The target is a HIT (histidine triad) family protein from Bacillota, possibly one domain of it. Its binding site combines a largely hydrophobic N-terminal stretch with nearby strands and a histidine-rich loop. The binder is a 117-residue nanobody, numbered sequentially along its chain, as is the target.

Target sequence: MCIFCKIISKEIPSSILYEDKDTLAILDVSQVTLGHTLILPKQHFDDFRHAPDETLAHCMSVVQRVADGLEAAFEPIGFNIISNCGEAAGQSVHHLHFHLIPRYDGNDGLTLKFRASQNPNLEEILNVYNKKNNT

Starting nanobody: QVQLQESGGGLVQPGGSLRLSCAASGSISDANLLGWYRQAPGKQRELVAAIILVVGIHYADSVKGRFTISRDNAKNTVYLQMNSLKPEDTAVYYCTALIEKDDVEYWGQGTQVTVSS

A model of the two together, with the target as the first chain:
């Protein structure tokens, strides 16, 4: 039922940069930057919270391998790695995948906007976390 | 829930053209896949053409250059323009929409296309 599962099974073709037994790397059609790639495990997990540690580790090793190839091909000056988890974070396909987005000058197609909190209370944040996790 | 209804099938001579339409009862703008499958008698269902999130527009090799998929989001409709039809294109054509937030792959009932002299 997932489009990535259909791509993995080859029912739907894609532009494959790398494939091994457990992982697939394909070009994203939007190409928000040149070389914008998706790396995904072949086994279906909804997001990083539902995948085994070994799956996550192997996905990251493939991200690293593909980033080296993108650097050789296109000479980016940086990368962003993004995995959206949940609708609020912009997840549209519920199959774990990592966006690997090569960066060029400051005018490429990816914009990240952060707004810092005013006077955050880190001690309070930590205390709430520790209390909820019994630590 | 989305209901899909195909139309535009029929009998056509080799070399002719048909335009299939698929009307959806609800919005298809957020579909991860909008497409057409076909199934000939005794054969497995095969993907013909699709508009696919992340991948783009895909055509089966057997129809490239002859078929064109398009969509009209305002009308919640997907089209398949079929030119230079061959007897091998004879099949039931199914419209499909994969809407992942519904966790459902929707299918129409199909429309018969017959290419025969």
């Amino acid at each position: 039922m997932c489009i990535f599962c259909k791509i993995i099974s080859k029912e739907i073709p894609s532009s494959i940069l790398y494939e091994d037994k457990d992982t697939l790397a394909i070009l994203d059609v939007s190409q928000v930057t040149l070389g914008h790639t998706l790396i995904l495990p072949k086994q279906h997990f909804d997001d990083f919270r539902h995948a085994p540690d070994e799956t996550l580790a192997h996905c990251m090793s493939v991200v690293q391998r593909v980033a080296d190839g993108l650097e050789a091909a296109f000479e980016p000056i940086g990368f962003n790695i993004i995995s959206n988890c949940g609708e609020a974070a912009g997840q549209s396909v519920h199959h774990l995948h990592f966006h690997l987005i090569p960066r060029y000058d400051g005018n490429d197609g990816l914009t990240l906007k952060f707004r810092a909190s005013q006077n955050p209370n880190l001690e309070e944040i930590l205390n709430v976390y520790n209390k909820k996790n019994n630590t | 829930q989305v209901q899909l209804q195909e139309s535009g099938g029929g009998l056509v001579q080799p070399g002719g053209s048909l335009r299939l339409s698929c009307a959806a009862s609800g919005s298809i703008s957020d579909a991860n896949l909008l497409g057409w499958y076909r199934q000939a008698p005794g054969k497995q269902r095969e993907l013909v053409a699709a508009i696919i999130l992340v991948v783009g527009i895909h055509y089966a090799d057997s129809v490239k250059g002859r078929f064109t998929i398009s969509r009209d989001n305002a009308k919640n409709t997907v089209y398949l323009q079929m030119n230079s039809l061959k007897p091998e294109d004879t099949a039931v054509y199914y419209c499909t929409a994969l809407i992942e937030k519904d966790d459902v792959e929707y299918w129409g009932q199909g429309t018969q296309v017959t290419v025969s002299s």

All structures and outcomes here come from computational prediction, not from experiment. Each variant modifies the baseline, the best nanobody so far.

## Variant 1: CDR2 position 52

Ile52 packs against target Ile12. What does Ile52 to Val do?

Result: The variant scores above the start and becomes the baseline. Val52 touches both Ile12 and Ile3 of the target, perhaps because a shorter side chain lets these hydrophobic surfaces settle closer.

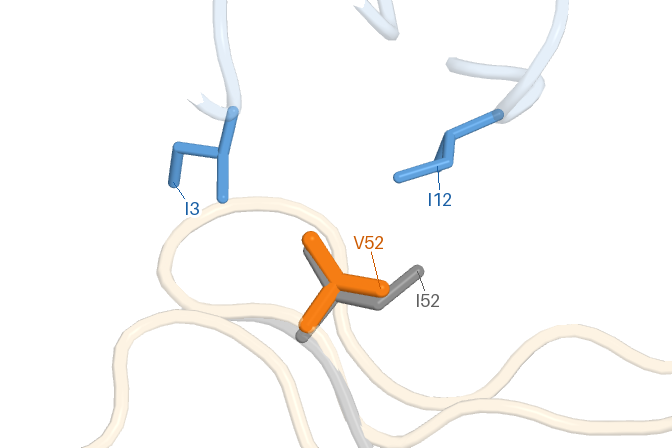
Ile52 to Val beside target Ile3 and Ile12, with the old side chain gray, the new orange and target residues blue. Only one of the repeated predictions is pictured each time, with dashes for its possible hydrogen bonds; the discussion ignores those that don't recur across predictions.

## Variant 2: CDR3 position 98

Leu98 lies against target Met1, Cys2 and Ile3. How does Leu98 to Phe fare?

Result: It is predicted to destabilize the complex and is dropped. Phe98 and binder Leu53 both lack contact with target Ile3, suggesting that the rigid ring fits less well.

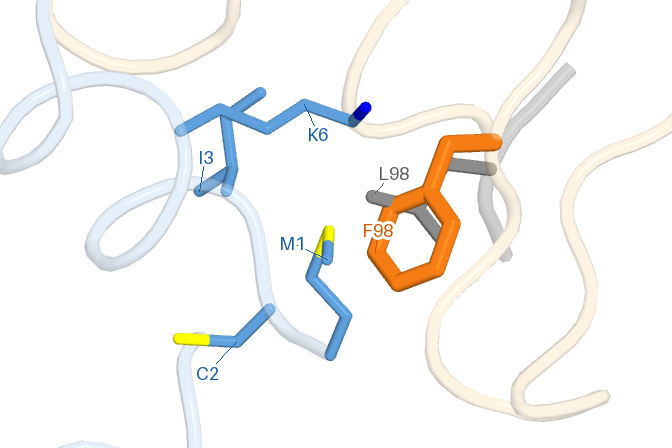
Leu98 to Phe near target Met1, Cys2, Ile3 and Lys6.

## Variant 3: positions 33 and 98

Leu33 in CDR1 touches target Lys6 and Ile12, while Leu98 covers the target's N-terminus. What follows from Leu33 to Ile with Leu98 to Tyr?

Result: The pair is far inferior by the score and is discarded. No reliable binding pose emerges, and neither substitution can be blamed separately.

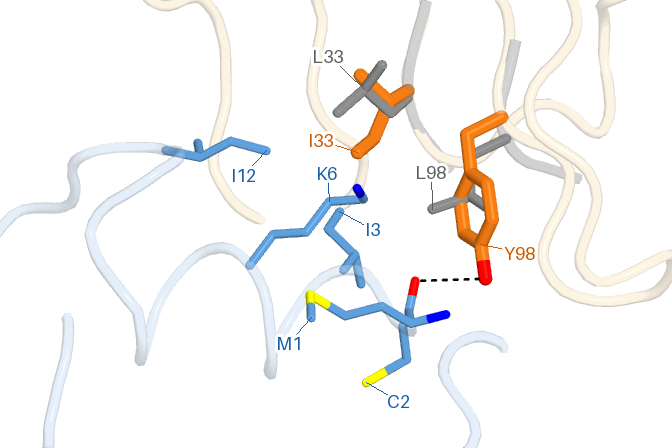
Leu33 to Ile and Leu98 to Tyr, with target Met1, Ile3, Lys6 and Ile12.

## Variant 4: CDR2 position 58

His58 rests on target Pro13. Does His58 to Tyr change anything?

Result: The two score about level, so His58 stays. Tyrosine makes the same contact, and its larger ring apparently adds little.

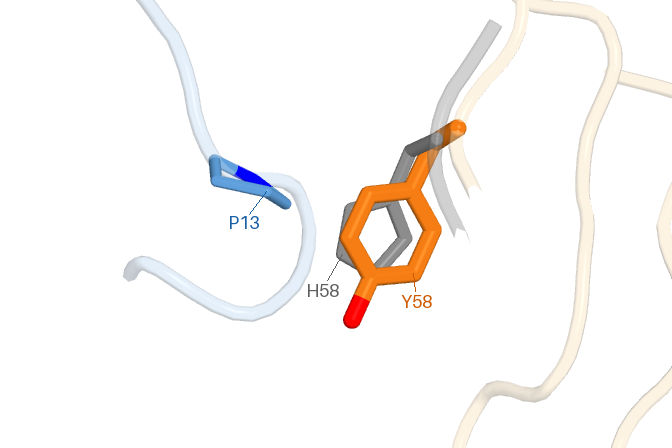
His58 to Tyr beside target Pro13.

## Variant 5: CDR1 position 33

Leu33 meets target Lys6 and Ile12. What happens with Leu33 to Lys?

Result: The model finds binding much less likely, and Leu33 stays. The nanobody has no dependable placement, plausibly because a positive charge suits neither hydrophobic Ile12 nor positive Lys6 on the target.

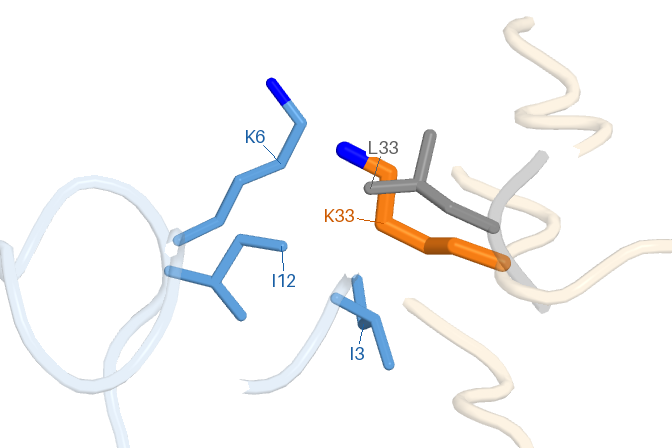
Leu33 to Lys near target Ile3, Lys6 and Ile12.

## Variant 6: positions 54 and 100

Val54 in CDR2 touches target Phe4 and Leu38 and forms a backbone-to-backbone hydrogen bond with target Val29. Glu100 in CDR3 contacts target Val93 and His94, hydrogen-bonding to the latter's backbone. How do Val54 to Tyr and Glu100 to Asp fare together?

Result: They are expected to enhance affinity, and both are carried forward. Tyr54 keeps valine's contacts and also reaches target Val93 and His99. Asp100 has no stable partner, but binder Lys101 now touches target His94, and binder Asp103 bonds to target Met1 through their backbones. The ring may fill spare room, though its contribution is not isolated.

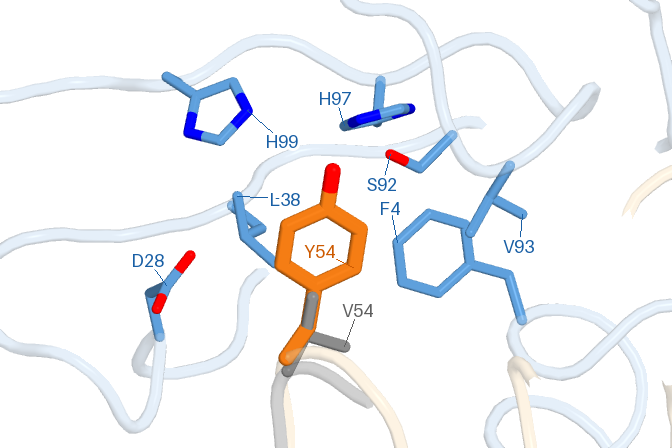
Val54 to Tyr among target Phe4, Leu38, Val93 and His99.

## Variant 7: CDR1 position 32

Asn32 sits against target Ile3. What is the effect of Asn32 to Thr?

Result: Superior by the score, this becomes the baseline. Thr32 keeps the contact, and its methyl group probably suits isoleucine better than an amide does. Binder Asp100 now engages target Val93 and the His94 backbone, while the recent Lys101 and Asp103 contacts disappear.

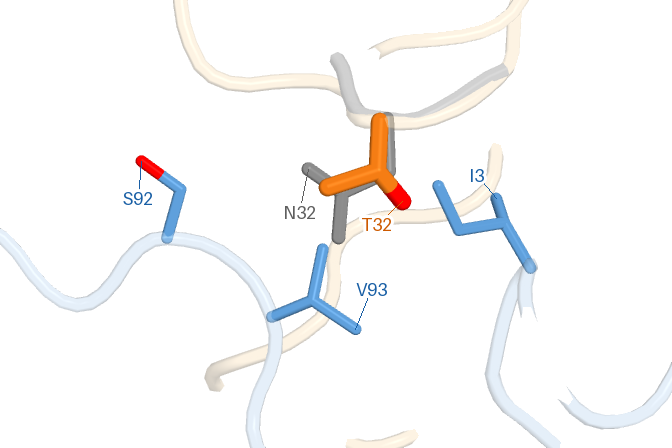
Asn32 to Thr near target Ile3, Ser92 and Val93.

## Variant 8: CDR2 position 53

Leu53 only grazes target Ile3, Ser92 and Val93. Does Leu53 to Asn matter?

Result: It scores below the baseline and is dropped. Asn53 brushes only target Ile3, and binder Tyr54 trades its contact with target His99 for a hydrogen bond to Ser92. A small polar residue may support this loop less well.

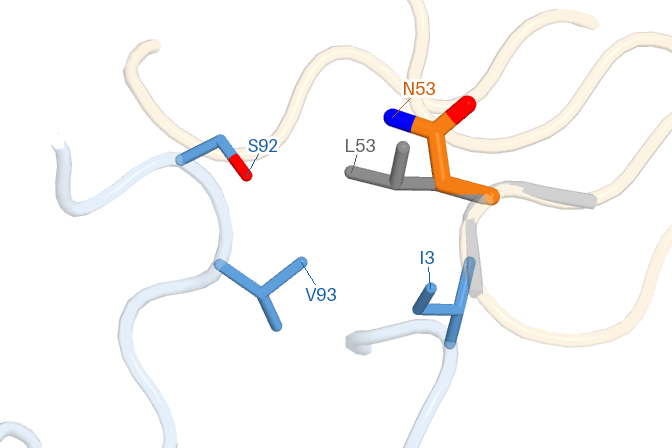
Leu53 to Asn near target Ile3, Ser92 and Val93.

## Variant 9: CDR1 position 33

Leu33 now packs against target Ile3, Lys6 and Ile12. What does Leu33 to Thr do?

Result: A large reduction in affinity is expected, so Leu33 remains. Threonine hardly reaches either target isoleucine and is probably too short and polar to fill the space.

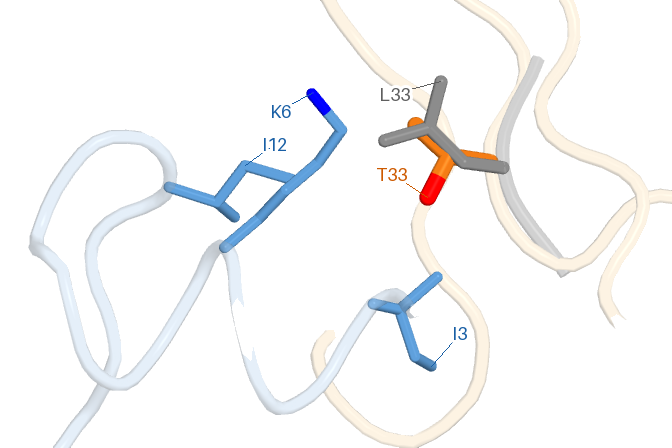
Leu33 to Thr facing target Ile3, Lys6 and Ile12.

## Variant 10: CDR1 position 33

With Leu33 on the same target residues, how does Leu33 to Val compare?

Result: It scores far below the baseline and is discarded. Valine touches target Ile3 and Ile12 but misses Lys6, and binder Tyr54 loses target His99. Hydrophobicity alone seems insufficient without leucine's length and shape.

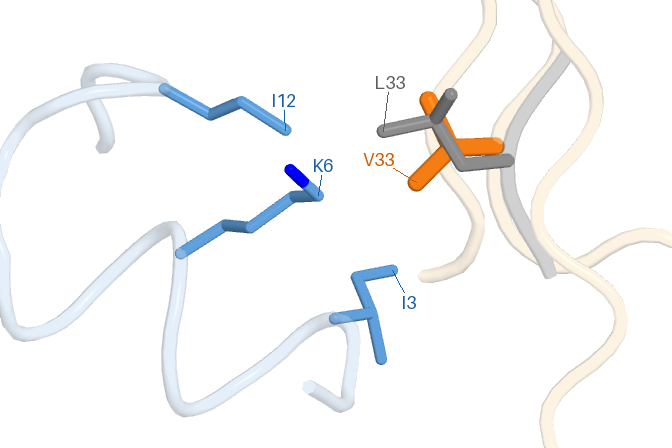
Leu33 to Val facing target Ile3, Lys6 and Ile12.

## Variant 11: CDR3 position 100

Asp100 touches target Val93 and hydrogen-bonds to both the backbone and side chain of target His94. What follows from Asp100 to Glu?

Result: The model makes binding less likely, and Asp100 stays. Glutamate additionally reaches target Cys2 and the Ile3 backbone but loses the bond to the His94 side chain. The shorter acid may present its carboxylate better.

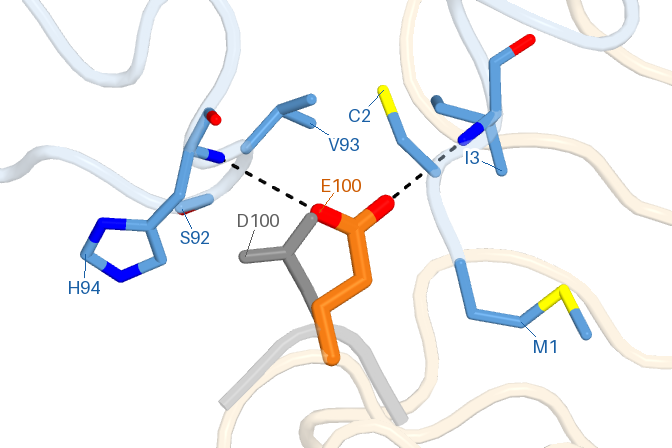
Asp100 to Glu with target Cys2, Ile3, Val93 and His94.

## Variant 12: CDR2 position 58

His58 still contacts target Pro13. How does His58 to Val fare?

Result: It is predicted to stabilize the complex and becomes the baseline. Val58 touches target Ile12 as well as Pro13, and binder framework residue Tyr37 packs against target Glu11, although binder Leu33 loses target Lys6. A compact hydrophobic group likely lets this edge sit closer.

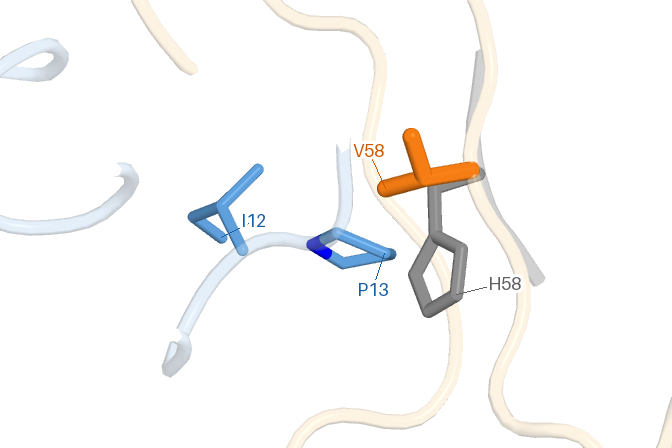
His58 to Val beside target Ile12 and Pro13.

## Variant 13: CDR2 position 56

Gly56 makes only glancing contact with target Val29. What happens with Gly56 to Lys?

Result: The variant is far inferior by the score, and Gly56 stays. Lysine packs against target Val29, but binder Tyr54 loses its backbone bond there and its hold on target Phe4 and Leu38. The added side chain probably displaces the loop.

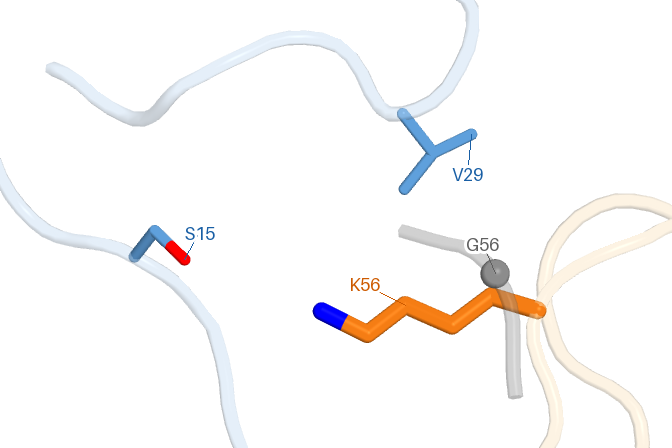
Gly56 to Lys near target Ser15 and Val29.

## Variant 14: positions 32 and 56

Thr32 contacts target Ile3, and Gly56 skims target Val29. What do Thr32 to Gly and Gly56 to Ser do together?

Result: They are predicted to destabilize the complex greatly and are dropped. Gly32 scarcely meets target Ile3, while Ser56 presses on target Val29. Binder Tyr54 loses target His99, and binder Asp100 loses its bond to the target His94 side chain. Either substitution could be responsible.

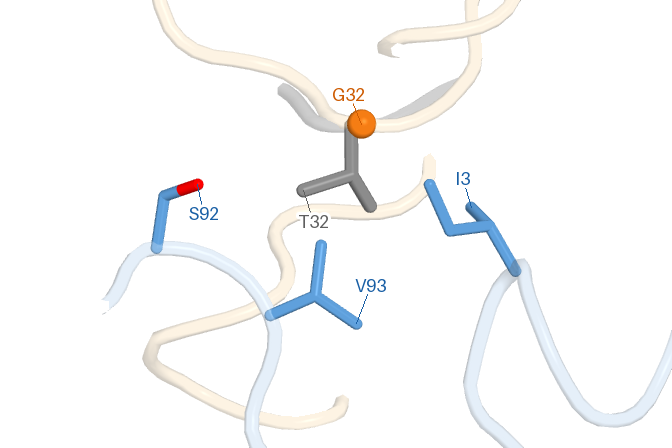
Thr32 to Gly near target Ile3, Ser92 and Val93.

## Variant 15: CDR2 position 53

Leu53 lightly touches target Ile3, Ser92 and Val93. What is the effect of Leu53 to Tyr?

Result: Expected affinity is essentially unchanged, and Leu53 is kept. Tyrosine packs against target Ser92. Given the asparagine result, this position may simply need a sizeable, mostly nonpolar side chain.

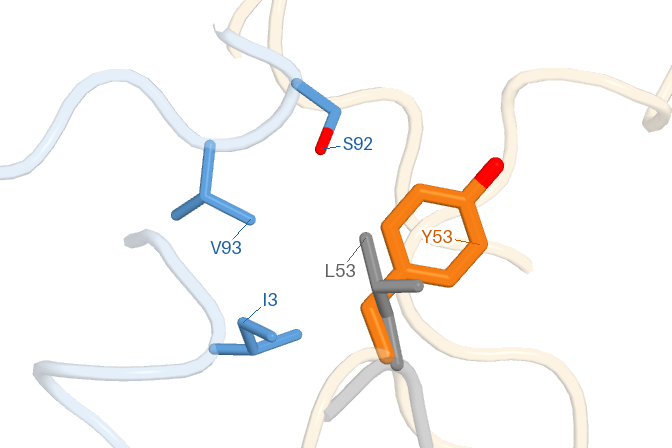
Leu53 to Tyr near target Ile3, Ser92 and Val93.

## Variant 16: CDR3 position 101

Lys101 forms a salt bridge with target Glu87. How does Lys101 to Arg compare?

Result: The model sees about the same likelihood of binding, so Lys101 stays. Arginine finds no lasting partner, which suggests that the bridge contributes little.

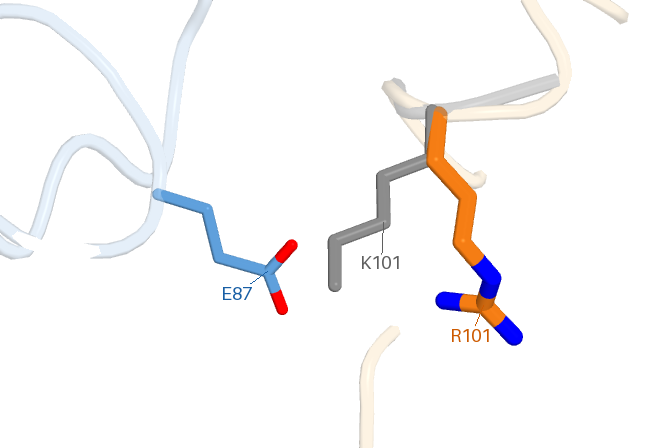
Lys101 to Arg near target Glu87.

## Variant 17: CDR3 position 100

Asp100 holds target Val93 and His94. What does Asp100 to Tyr do?

Result: It is expected to reduce affinity and is discarded. Tyrosine reaches target Gln91 and Ser92 and still hydrogen-bonds to His94, but loses Val93 and the His94 backbone. As with glutamate, extra reach apparently cannot replace aspartate's bonding geometry.

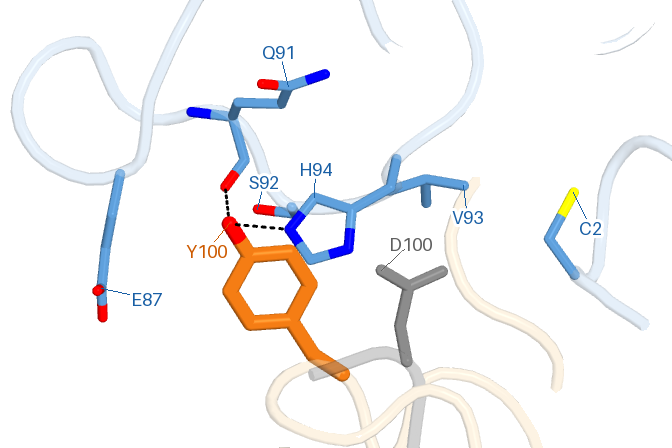
Asp100 to Tyr with target Gln91, Ser92, Val93 and His94.

## Variant 18: CDR2 position 58

Val58 lies against target Ile12 and Pro13. What follows from Val58 to Trp?

Result: The variant scores far below the baseline, and Val58 remains. Like histidine and tyrosine, tryptophan touches only target Pro13. Binder Tyr37 stops packing against target Glu11 and binder Leu98 leaves target Lys6, so the bulky ring may push the surfaces apart.

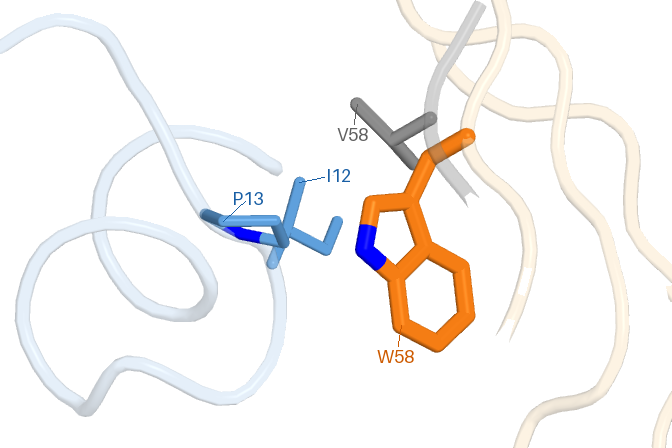
Val58 to Trp beside target Ile12 and Pro13.

## What this target wants

The best design is variant 12, which carries Asn32 to Thr, Ile52 to Val, Val54 to Tyr, His58 to Val and Glu100 to Asp. It scores far above the start, with a confidently predicted interface.

Final nanobody: QVQLQESGGGLVQPGGSLRLSCAASGSISDATLLGWYRQAPGKQRELVAAIVLYVGIVYADSVKGRFTISRDNAKNTVYLQMNSLKPEDTAVYYCTALIDKDDVEYWGQGTQVTVSS

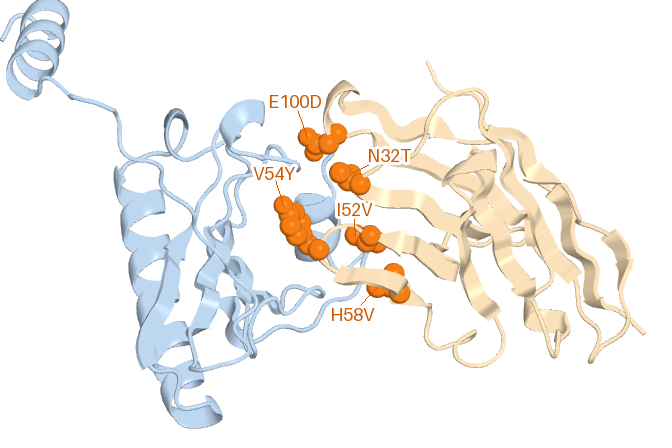
The final complex, with the target pale blue, the binder pale orange and side chains that differ from the start as orange spheres.

The predictions favor closely fitted aliphatic packing on target Ile3, Ile7, Ile12 and Pro13, supplied by binder Thr32, Leu33, Val52, Val55 and Val58. Binder Leu98, beside target Cys2 and Lys6, is preferred to phenylalanine. An aromatic ring fits at binder position 54, where tyrosine spans target Phe4, Leu38, Val93 and His99 and bonds to the Val29 backbone, although it was never tested alone.

Among polar contacts, the predictions favor a short acid at binder position 100, bonding to both the backbone and side chain of target His94. Binder Tyr37 with target Glu11 and binder Glu105 with target Lys6 are present but untested, while the salt bridge from binder Lys101 appears dispensable.

On the binder, the predictions argue against shortening or charging Leu33, placing asparagine at 53, replacing Gly56 with lysine (and possibly any side chain), putting rings at 58 and lengthening Asp100. New contacts appear useful only when the existing packing and hydrogen bonds largely survive.